Designing a nanobody against a DUF6514 family protein

The target is a DUF6514 family protein from Eubacteriales: MIRYRAEKRTFQAENATPYESYCLSCERNGTLILQIADLSFSGPSVEQLAEQCNRLGLSPLHLRDVAEDFLAQGLSDGTPL

The starting nanobody, numbered sequentially along its chain, is: QVQLQESGGGLVQAGGSLRLSCAASGSDFSRLIFGWYRQAPGKLRELVAAIDHQGHTPYADSVKGRFTISRDNAKNTVYLQMNSLKAEDTAVYYCNARPTLSLLREHYWGQGTQVTVSS

Structure prediction before any mutation:
Amino acid sequence: MIRYRAEKRTFQAENATPYESYCLSCERNGTLILQIADLSFSGPSVEQLAEQCNRLGLSPLHLRDVAEDFLAQGLSDGTPL
Amino acid sequence: QVQLQESGGGLVQAGGSLRLSCAASGSDFSRLIFGWYRQAPGKLRELVAAIDHQGHTPYADSVKGRFTISRDNAKNTVYLQMNSLKAEDTAVYYCNARPTLSLLREHYWGQGTQVTVSS
Repeated sequence: MIRYRAEKRTFQAENATPYESYCLSCERNGTLILQIADLSFSGPSVEQLAEQCNRLGLSPLHLRDVAEDFLAQGLSDGTPL
Repeated sequence: QVQLQESGGGLVQAGGSLRLSCAASGSDFSRLIFGWYRQAPGKLRELVAAIDHQGHTPYADSVKGRFTISRDNAKNTVYLQMNSLKAEDTAVYYCNARPTLSLLREHYWGQGTQVTVSS
């Protein structure tokens, strides 16, 4: 069973203090198989995306396309999608 | 591939305000995550404020309520509005950008702009 979820992780630029950010994780039978790391600072936004992926039965082959659409929706000109 | 240029630093009295700008070029601005870091001599660069593609803005506790990060995708520019400045805000301020979805997840840095807060 393929499942998507939001996951908070710590990241760090070289010679800088760490920061937290959210990842979109794809699991098969409870095992992580793919992850889009450092996607957004908003847990709720990435959680909503994960739930959409689950609701649609998203194939892991399309995960990057979905992540690119998510990034493009945020600030394209303020127009709702 | 991404070039960042800061401006707006200078000398200011405690309690004063300053607005920093970071002009970005060389990549799709709307898909970059930006941060402002500051560095005092002998210390790591401290994350002060960040802003993602949707405008979510985490802040360091030491600046909450005083500093505001914003982005203007039409002008390819990120701002840091600094109000109620204190002596401890004295540092070199760096603009930082990183692409999402990149295998290398490279961080890009500006040259820095000095902010000096006098008592």

All structures and binding outcomes here are computational predictions, and none has been measured.

What happens with tryptophan in place of Arg98 and asparagine in place of Leu101, both in the binder's CDR3 loop? Arg98 forms a salt bridge with the target's Asp38 and a hydrogen bond with Tyr19, while Leu101 rests against Ile36, Ala67, Glu68 and Leu71. The variant is expected to be a weaker binder than the start, which remains the current lead. Tryptophan still reaches Tyr19 and Asp38 but cannot pair charges, and asparagine makes no lasting contact. Either loss could be responsible.

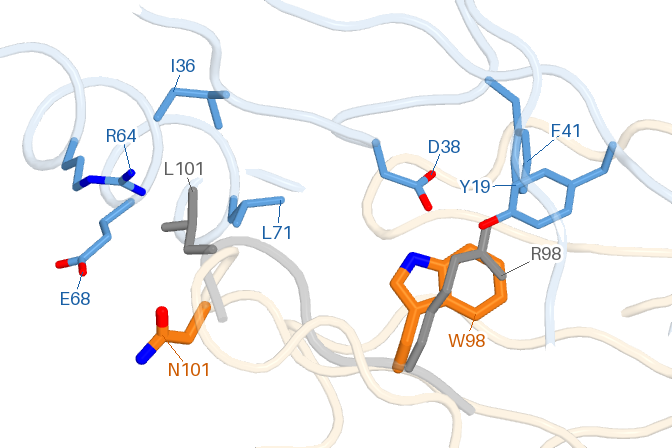
Tryptophan in place of Arg98 and asparagine in place of Leu101 near the target's Tyr19, Asp38 and Leu71, with old side chains gray, new ones orange and target residues blue. These views use one predicted model apiece and draw its polar contacts as dashes; the text follows the consensus of the predictions, so the two can differ.

How about glutamate in place of Ile51, a CDR2 residue that only grazes the target's Phe41? This is expected to be a weaker binder. Glutamate grazes Phe41 too, but the binder's Gln54 loses its hydrogen bond to the target's Ser45. A charge here may unsettle the loop.

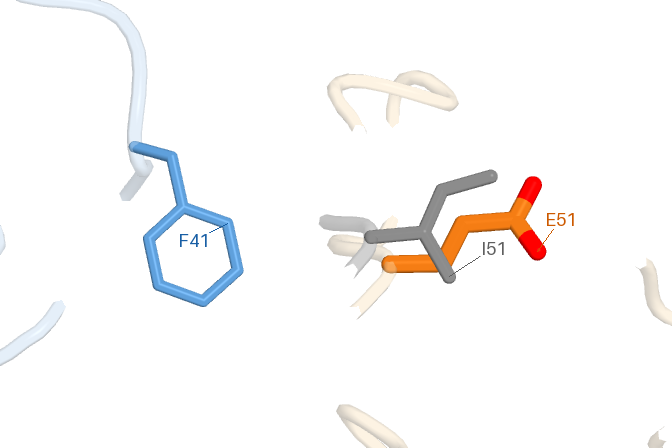
Glutamate in place of Ile51, with the target's Phe41.

The next round puts leucine in place of Ile51 and histidine in place of Arg31, a CDR1 residue that forms a salt bridge with the target's Glu68. How does the pair fare? A weaker binder is expected. Histidine holds no steady contact, leucine only brushes Phe41, and the bond from the binder's Gln54 to Ser45 disappears again. The missing salt bridge and the shifted CDR2 are both plausible causes.

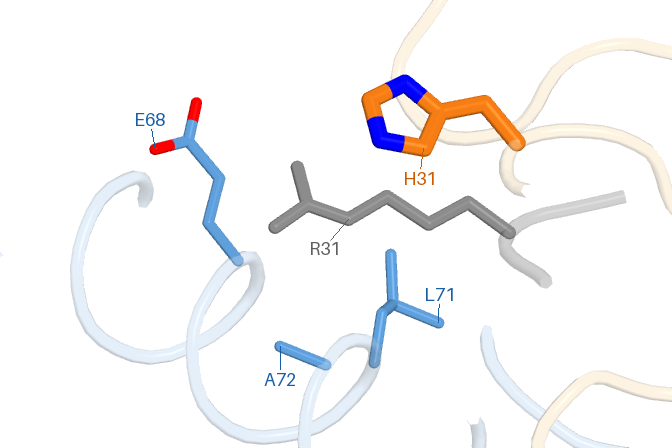
Histidine in place of Arg31, with the target's Glu68, Leu71 and Ala72.

What about asparagine in place of His56 in CDR2, with tyrosine in place of His107 in CDR3? His56 lies against the target's Ser42, and His107 against Ala13 and Tyr19. This design is expected to be a stronger binder and becomes the current lead. Asparagine stays on Ser42, while tyrosine keeps the old contacts, reaches Gln12 and hydrogen bonds to Tyr19. The binder's Arg105 also gains a salt bridge with Asp38. The larger ring and its hydroxyl may help, though the two substitutions cannot be judged separately.

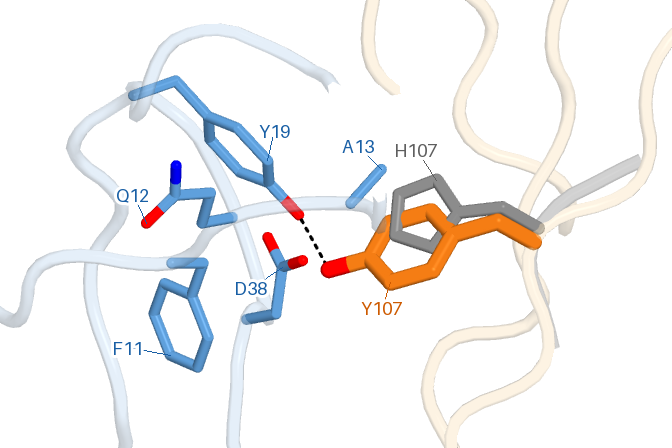
Tyrosine in place of His107, with the target's Gln12, Ala13, Tyr19 and Asp38.

How does tyrosine do in place of Asp52? This CDR2 aspartate hydrogen bonds to the target's Ser40 and to the backbone of Phe41. The result is expected to be a far weaker binder than the current lead. Tyrosine finds hydrogen bonds to Ser21 and Asp38 but gives up the original ones, and the binder's Ile33 and Leu47 lose contacts with Phe41, Thr17 and Tyr19. The bulky ring probably displaces its neighbors from a spot suited to a short polar side chain.

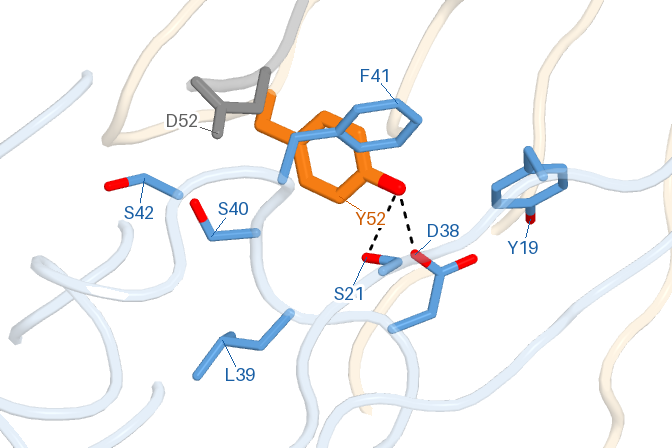
Tyrosine in place of Asp52, with the target's Ser21, Asp38, Ser40 and Phe41.

And glycine in place of Pro58, a CDR2 residue that sits against the target's Phe41? The variant is expected to be a much weaker binder. Glycine has no side chain and no stable contact. Phe41 likely needs nonpolar cover from this position, and extra backbone flexibility may add to the cost.

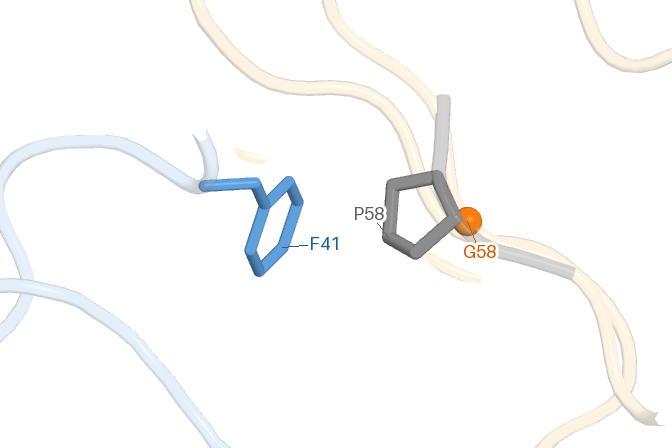
Glycine in place of Pro58, with the target's Phe41.

What follows from arginine in place of Ile51 and glutamine in place of Arg105? Ile51 skims the target's Phe41 and Leu81, while Arg105, in CDR3, touches Phe11 and pairs with Asp38. Together they are expected to make a far weaker binder. Glutamine keeps only a hydrogen bond to Asp38, and the new arginine hardly meets Phe41. The lost charge pair may matter, as may another charge at position 51.

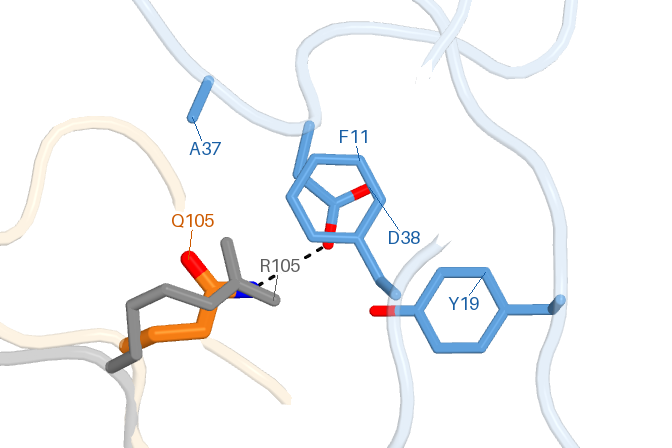
Glutamine in place of Arg105, with the target's Phe11 and Asp38.

Suppose isoleucine goes in place of Arg31 and glutamine in place of Leu101. In the current lead, Arg31 leans on the target's Leu71 and Ala72, and Leu101 nestles among Ile36, Ala67, Glu68 and Leu71. What changes? The design is expected to be a weaker binder. Isoleucine retains only Leu71, and glutamine just grazes Arg64. Both polar replacements for Leu101 have left this patch, suggesting that it prefers a hydrophobic partner, although neither was tried alone.

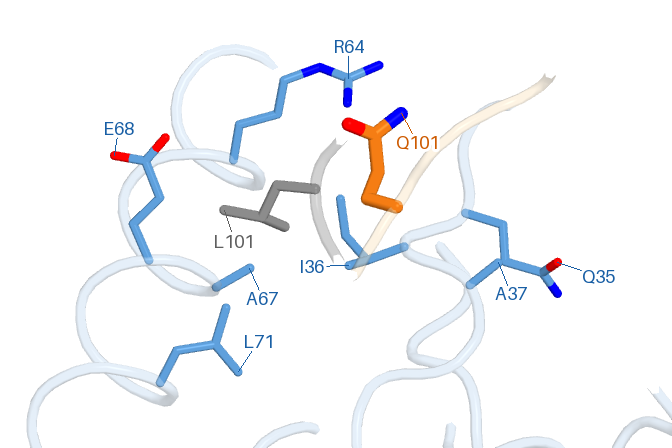
Glutamine in place of Leu101, with the target's Ile36, Arg64, Ala67, Glu68 and Leu71.

What does phenylalanine do in place of Asn56, which touches the target's Ser42? It is expected to give a weaker binder. The ring reaches only that same serine, and the binder's His53 loses a hydrogen bond to the backbone of Phe70. This small polar patch seems to offer little to a large side chain.

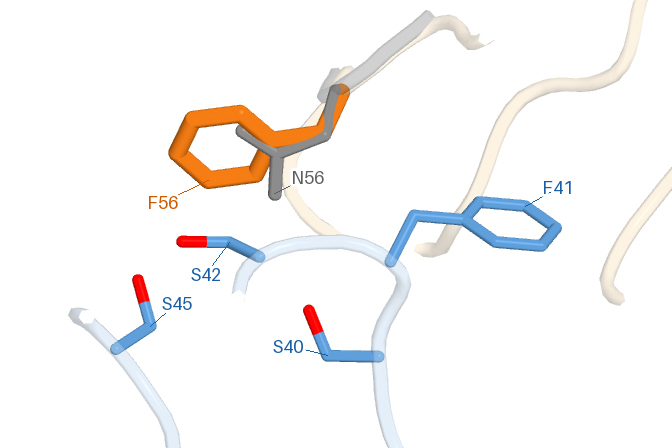
Phenylalanine in place of Asn56, with the target's Ser40, Phe41 and Ser42.

This round tries aspartate in place of Tyr107, which covers the target's Gln12, Ala13 and Tyr19. How does it compare? It is expected to be a weaker binder. Aspartate scarcely reaches Ala13 and loses the hydrogen bond to Tyr19. It is probably too short, and its charge may be unwelcome near the target's Asp38.

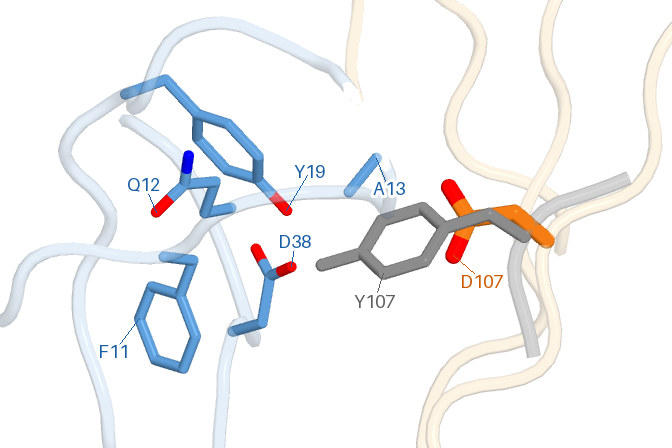
Aspartate in place of Tyr107, with the target's Ala13, Tyr19 and Asp38.

What of threonine in place of Ile33 in CDR1 and isoleucine in place of Pro58? Both old residues rest on the target's Phe41. This combination is expected to be a stronger binder, and it takes over as the current lead. Both new residues keep Phe41, isoleucine also reaches Tyr19, and the binder's Asn56 gains a hydrogen bond to Ser40. A branched hydrophobic side chain spanning two aromatic rings is a plausible benefit, but threonine could contribute too.

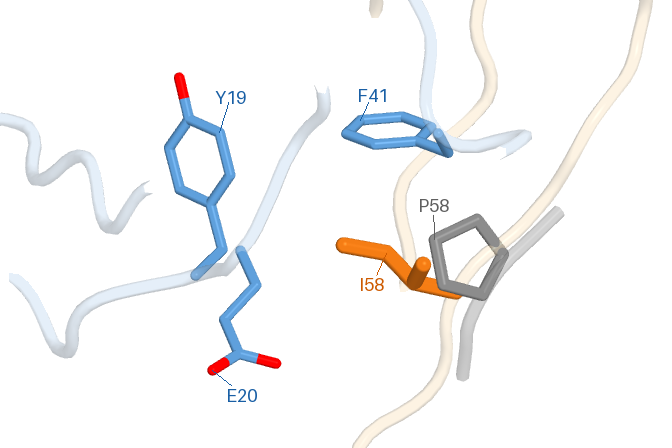
Isoleucine in place of Pro58, with the target's Tyr19 and Phe41.

Does lysine in place of Arg31 make a difference? Arginine now only brushes the target's Glu68, Leu71 and Ala72. The variant is expected to be about as strong a binder, so the current lead stays. Lysine forms a salt bridge with Glu68 and lies against Leu71 and Ala72. Either long, positive side chain appears adequate, and the added contacts bring no clear gain.

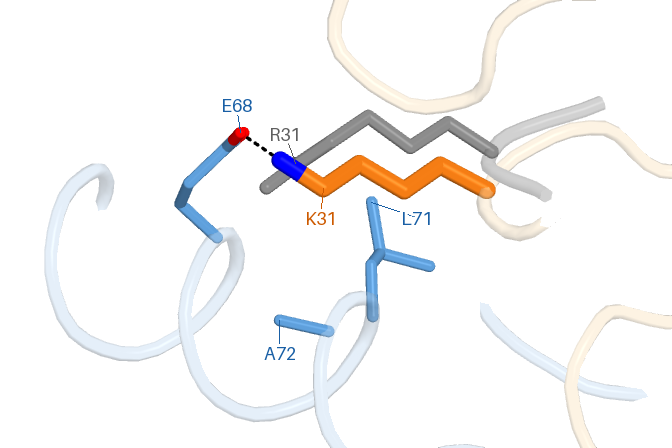
Lysine in place of Arg31, with the target's Glu68, Leu71 and Ala72.

What about leucine in place of Phe34, a CDR1 residue with no steady target contact? A stronger binder is expected, and this design becomes the current lead. Leucine makes no steady contact either. The binder's Arg31 settles onto the target's Leu71, while Leu101 leaves Ile36. These contacts do not explain the gain, which may come from packing inside the nanobody.

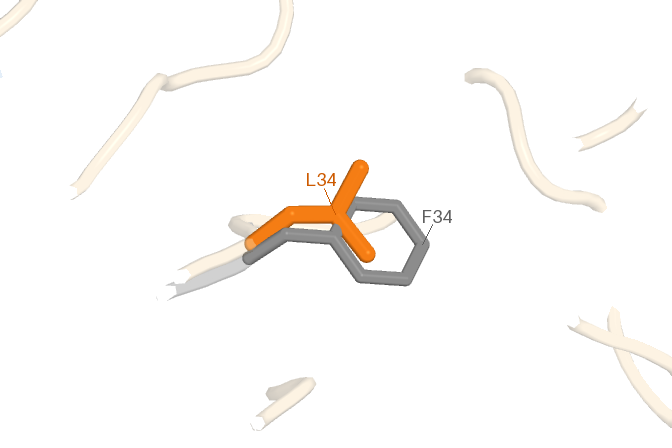
Leucine in place of Phe34, with no target residue close enough to draw.

How do tryptophan in place of Arg31 and tyrosine in place of Ile51 perform? Arg31 pairs with the target's Glu68 and touches Leu71, while Ile51 grazes Phe41. The design is expected to be a far weaker binder. Tryptophan covers Glu68, Leu71 and Ala72 without a salt bridge, and tyrosine adds no real contact. The binder's His53 leaves Phe70 and Gln54 loses Ser45, so a distorted CDR2 may share the blame with the missing charge.

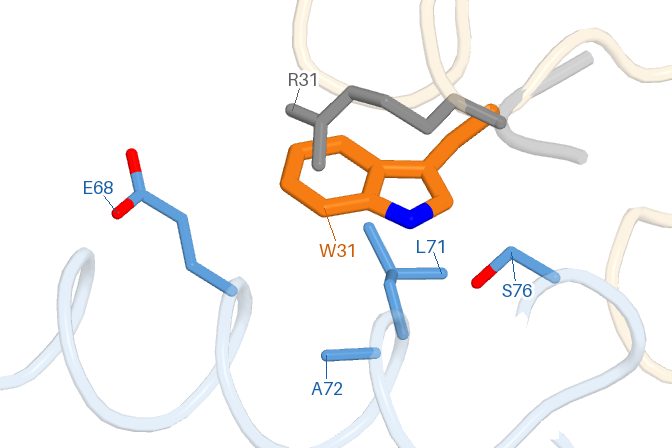
Tryptophan in place of Arg31, with the target's Glu68, Leu71 and Ala72.

Now take serine in place of Thr100 and arginine in place of Tyr107, both in CDR3. Thr100 touches the target's Leu39 and Leu71, and Tyr107 covers Gln12, Ala13 and Tyr19. What results? The variant is expected to be a weaker binder. Serine, lacking a methyl group, loses Leu39. Arginine keeps Ala13 and the hydrogen bond to Tyr19 but loses Gln12, and the binder's Arg105 leaves Phe11. Looser packing at either site could account for it.

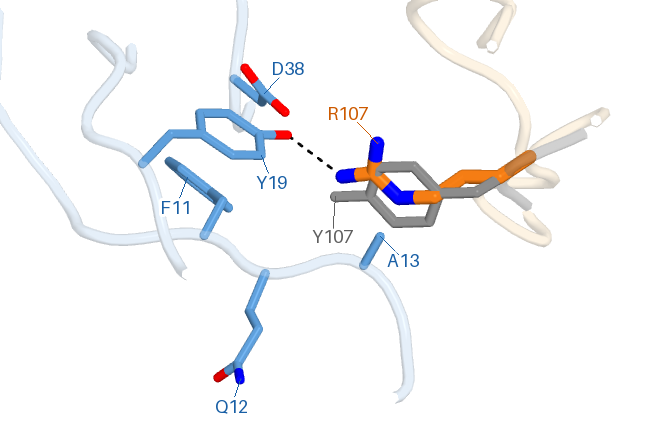
Arginine in place of Tyr107, with the target's Phe11, Gln12, Ala13 and Tyr19.

And glycine alone in place of Tyr107, with its contacts to those same three target residues? This is expected to be a weaker binder. Glycine holds none of them, and the binder's Arg105 again leaves Phe11. The ring probably both fills this surface and supports the nearby arginine.

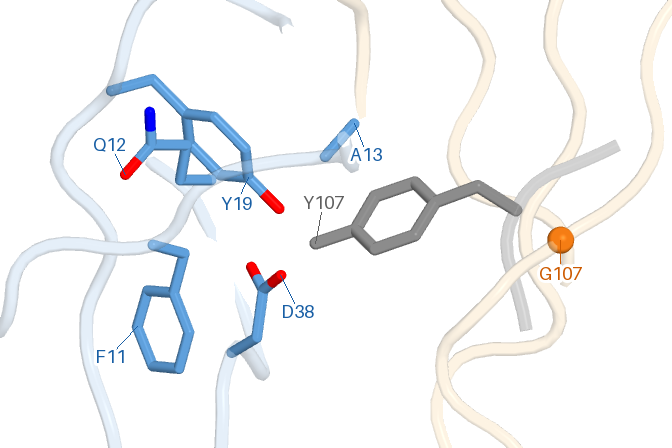
Glycine in place of Tyr107, with the target's Phe11, Gln12, Ala13 and Tyr19.

What happens with glycine in place of Gln54? This CDR2 glutamine hydrogen bonds to the target's Ser45, touches Phe70 and bonds to Ser76 through its backbone. The variant is expected to be a binder of similar strength, and the current lead is kept. Glycine only skims Leu75, and the binder's Asn56 loses its bond to Ser40. The lost contacts apparently contribute little, so the broken Ser45 bond in earlier rounds may have been a symptom more than a cause.

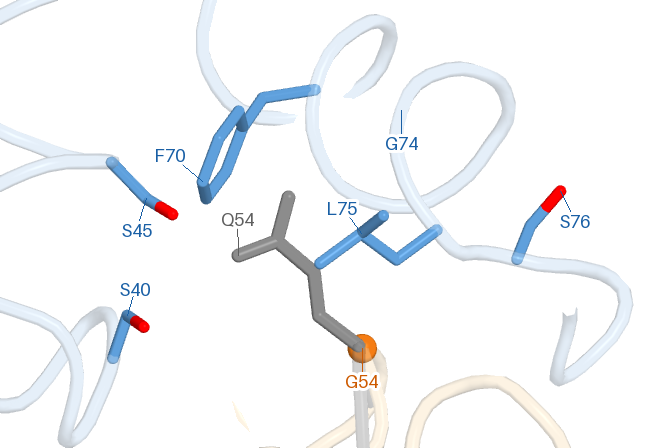
Glycine in place of Gln54, with the target's Ser45, Phe70, Leu75 and Ser76.

How about alanine in place of Gly55 and arginine in place of Asn56, both in CDR2? Gly55 brushes the target's Leu75, while Asn56 bonds to Ser40 and touches Ser42. The expectation is a weaker binder. Alanine has no lasting contact, and arginine keeps only Ser42. Position 56 may again be too large, or the turn may need glycine's flexibility.

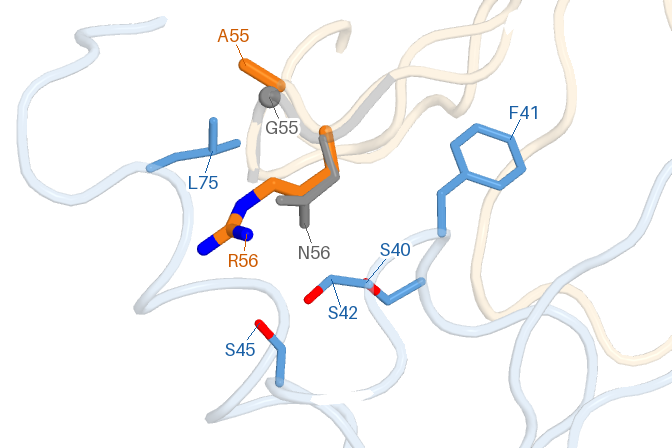
Alanine in place of Gly55 and arginine in place of Asn56, with the target's Ser40, Ser42 and Leu75.

What comes of valine in place of Asp52 and lysine in place of Tyr107? Asp52 bonds to the target's Ser40 and Phe41 backbone, and Tyr107 covers Gln12, Ala13 and Tyr19. This design is expected to be a far weaker binder. No reliable bound arrangement emerges, so its contacts cannot be read. Valine cannot make aspartate's hydrogen bonds and lysine lacks a ring, so both may contribute.

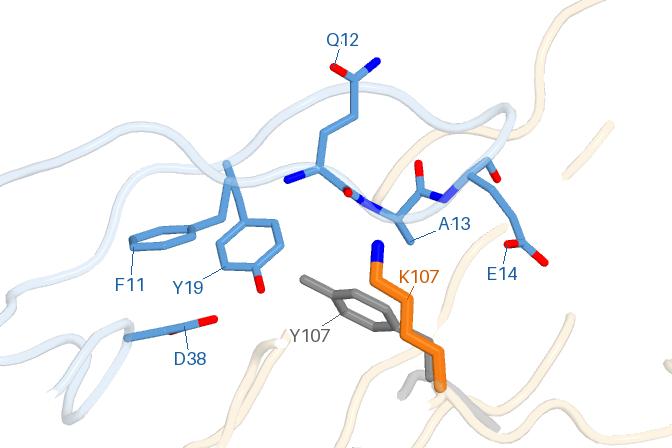
Lysine in place of Tyr107, laid onto the earlier design's pose, with the target's Gln12, Ala13 and Tyr19.

The best design overall carries Thr33, Leu34, Asn56, Ile58 and Tyr107. It is expected to be a far stronger binder than the start, and its interface is predicted with confidence. Its sequence is: QVQLQESGGGLVQAGGSLRLSCAASGSDFSRLTLGWYRQAPGKLRELVAAIDHQGNTIYADSVKGRFTISRDNAKNTVYLQMNSLKAEDTAVYYCNARPTLSLLREYYWGQGTQVTVSS

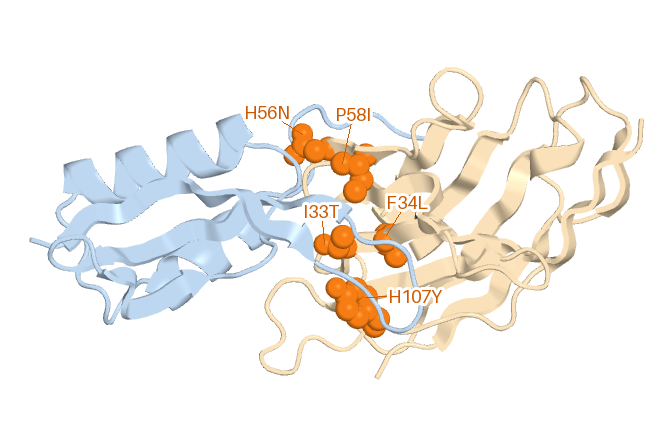
The final complex, with the target pale blue, the binder pale orange and side chains that differ from the start as orange spheres.

The predictions favor a binder that surrounds the target's Phe41, with short, polar Asp52 bonding to its backbone and to Ser40, and a hydrophobic residue at binder position 58 that also reaches Tyr19. They favor tyrosine at 107 over the target's Gln12, Ala13 and Tyr19, compact asparagine at 56, and leucine at 34, away from the interface. Paired substitutions suggest, less firmly, keeping Arg98 and Arg105 opposite the target's Asp38, and Thr100 and Leu101 against its Leu71. Arginine or lysine serves at 31, opposite the target's Glu68, and position 54 tolerates glycine. The predictions disfavor bulk at binder positions 52 and 56, glycine at 58 or 107, aspartate at 107 and polar residues at 101. Ile51 is best left alone, since every variant that replaced it is expected to be a weaker binder.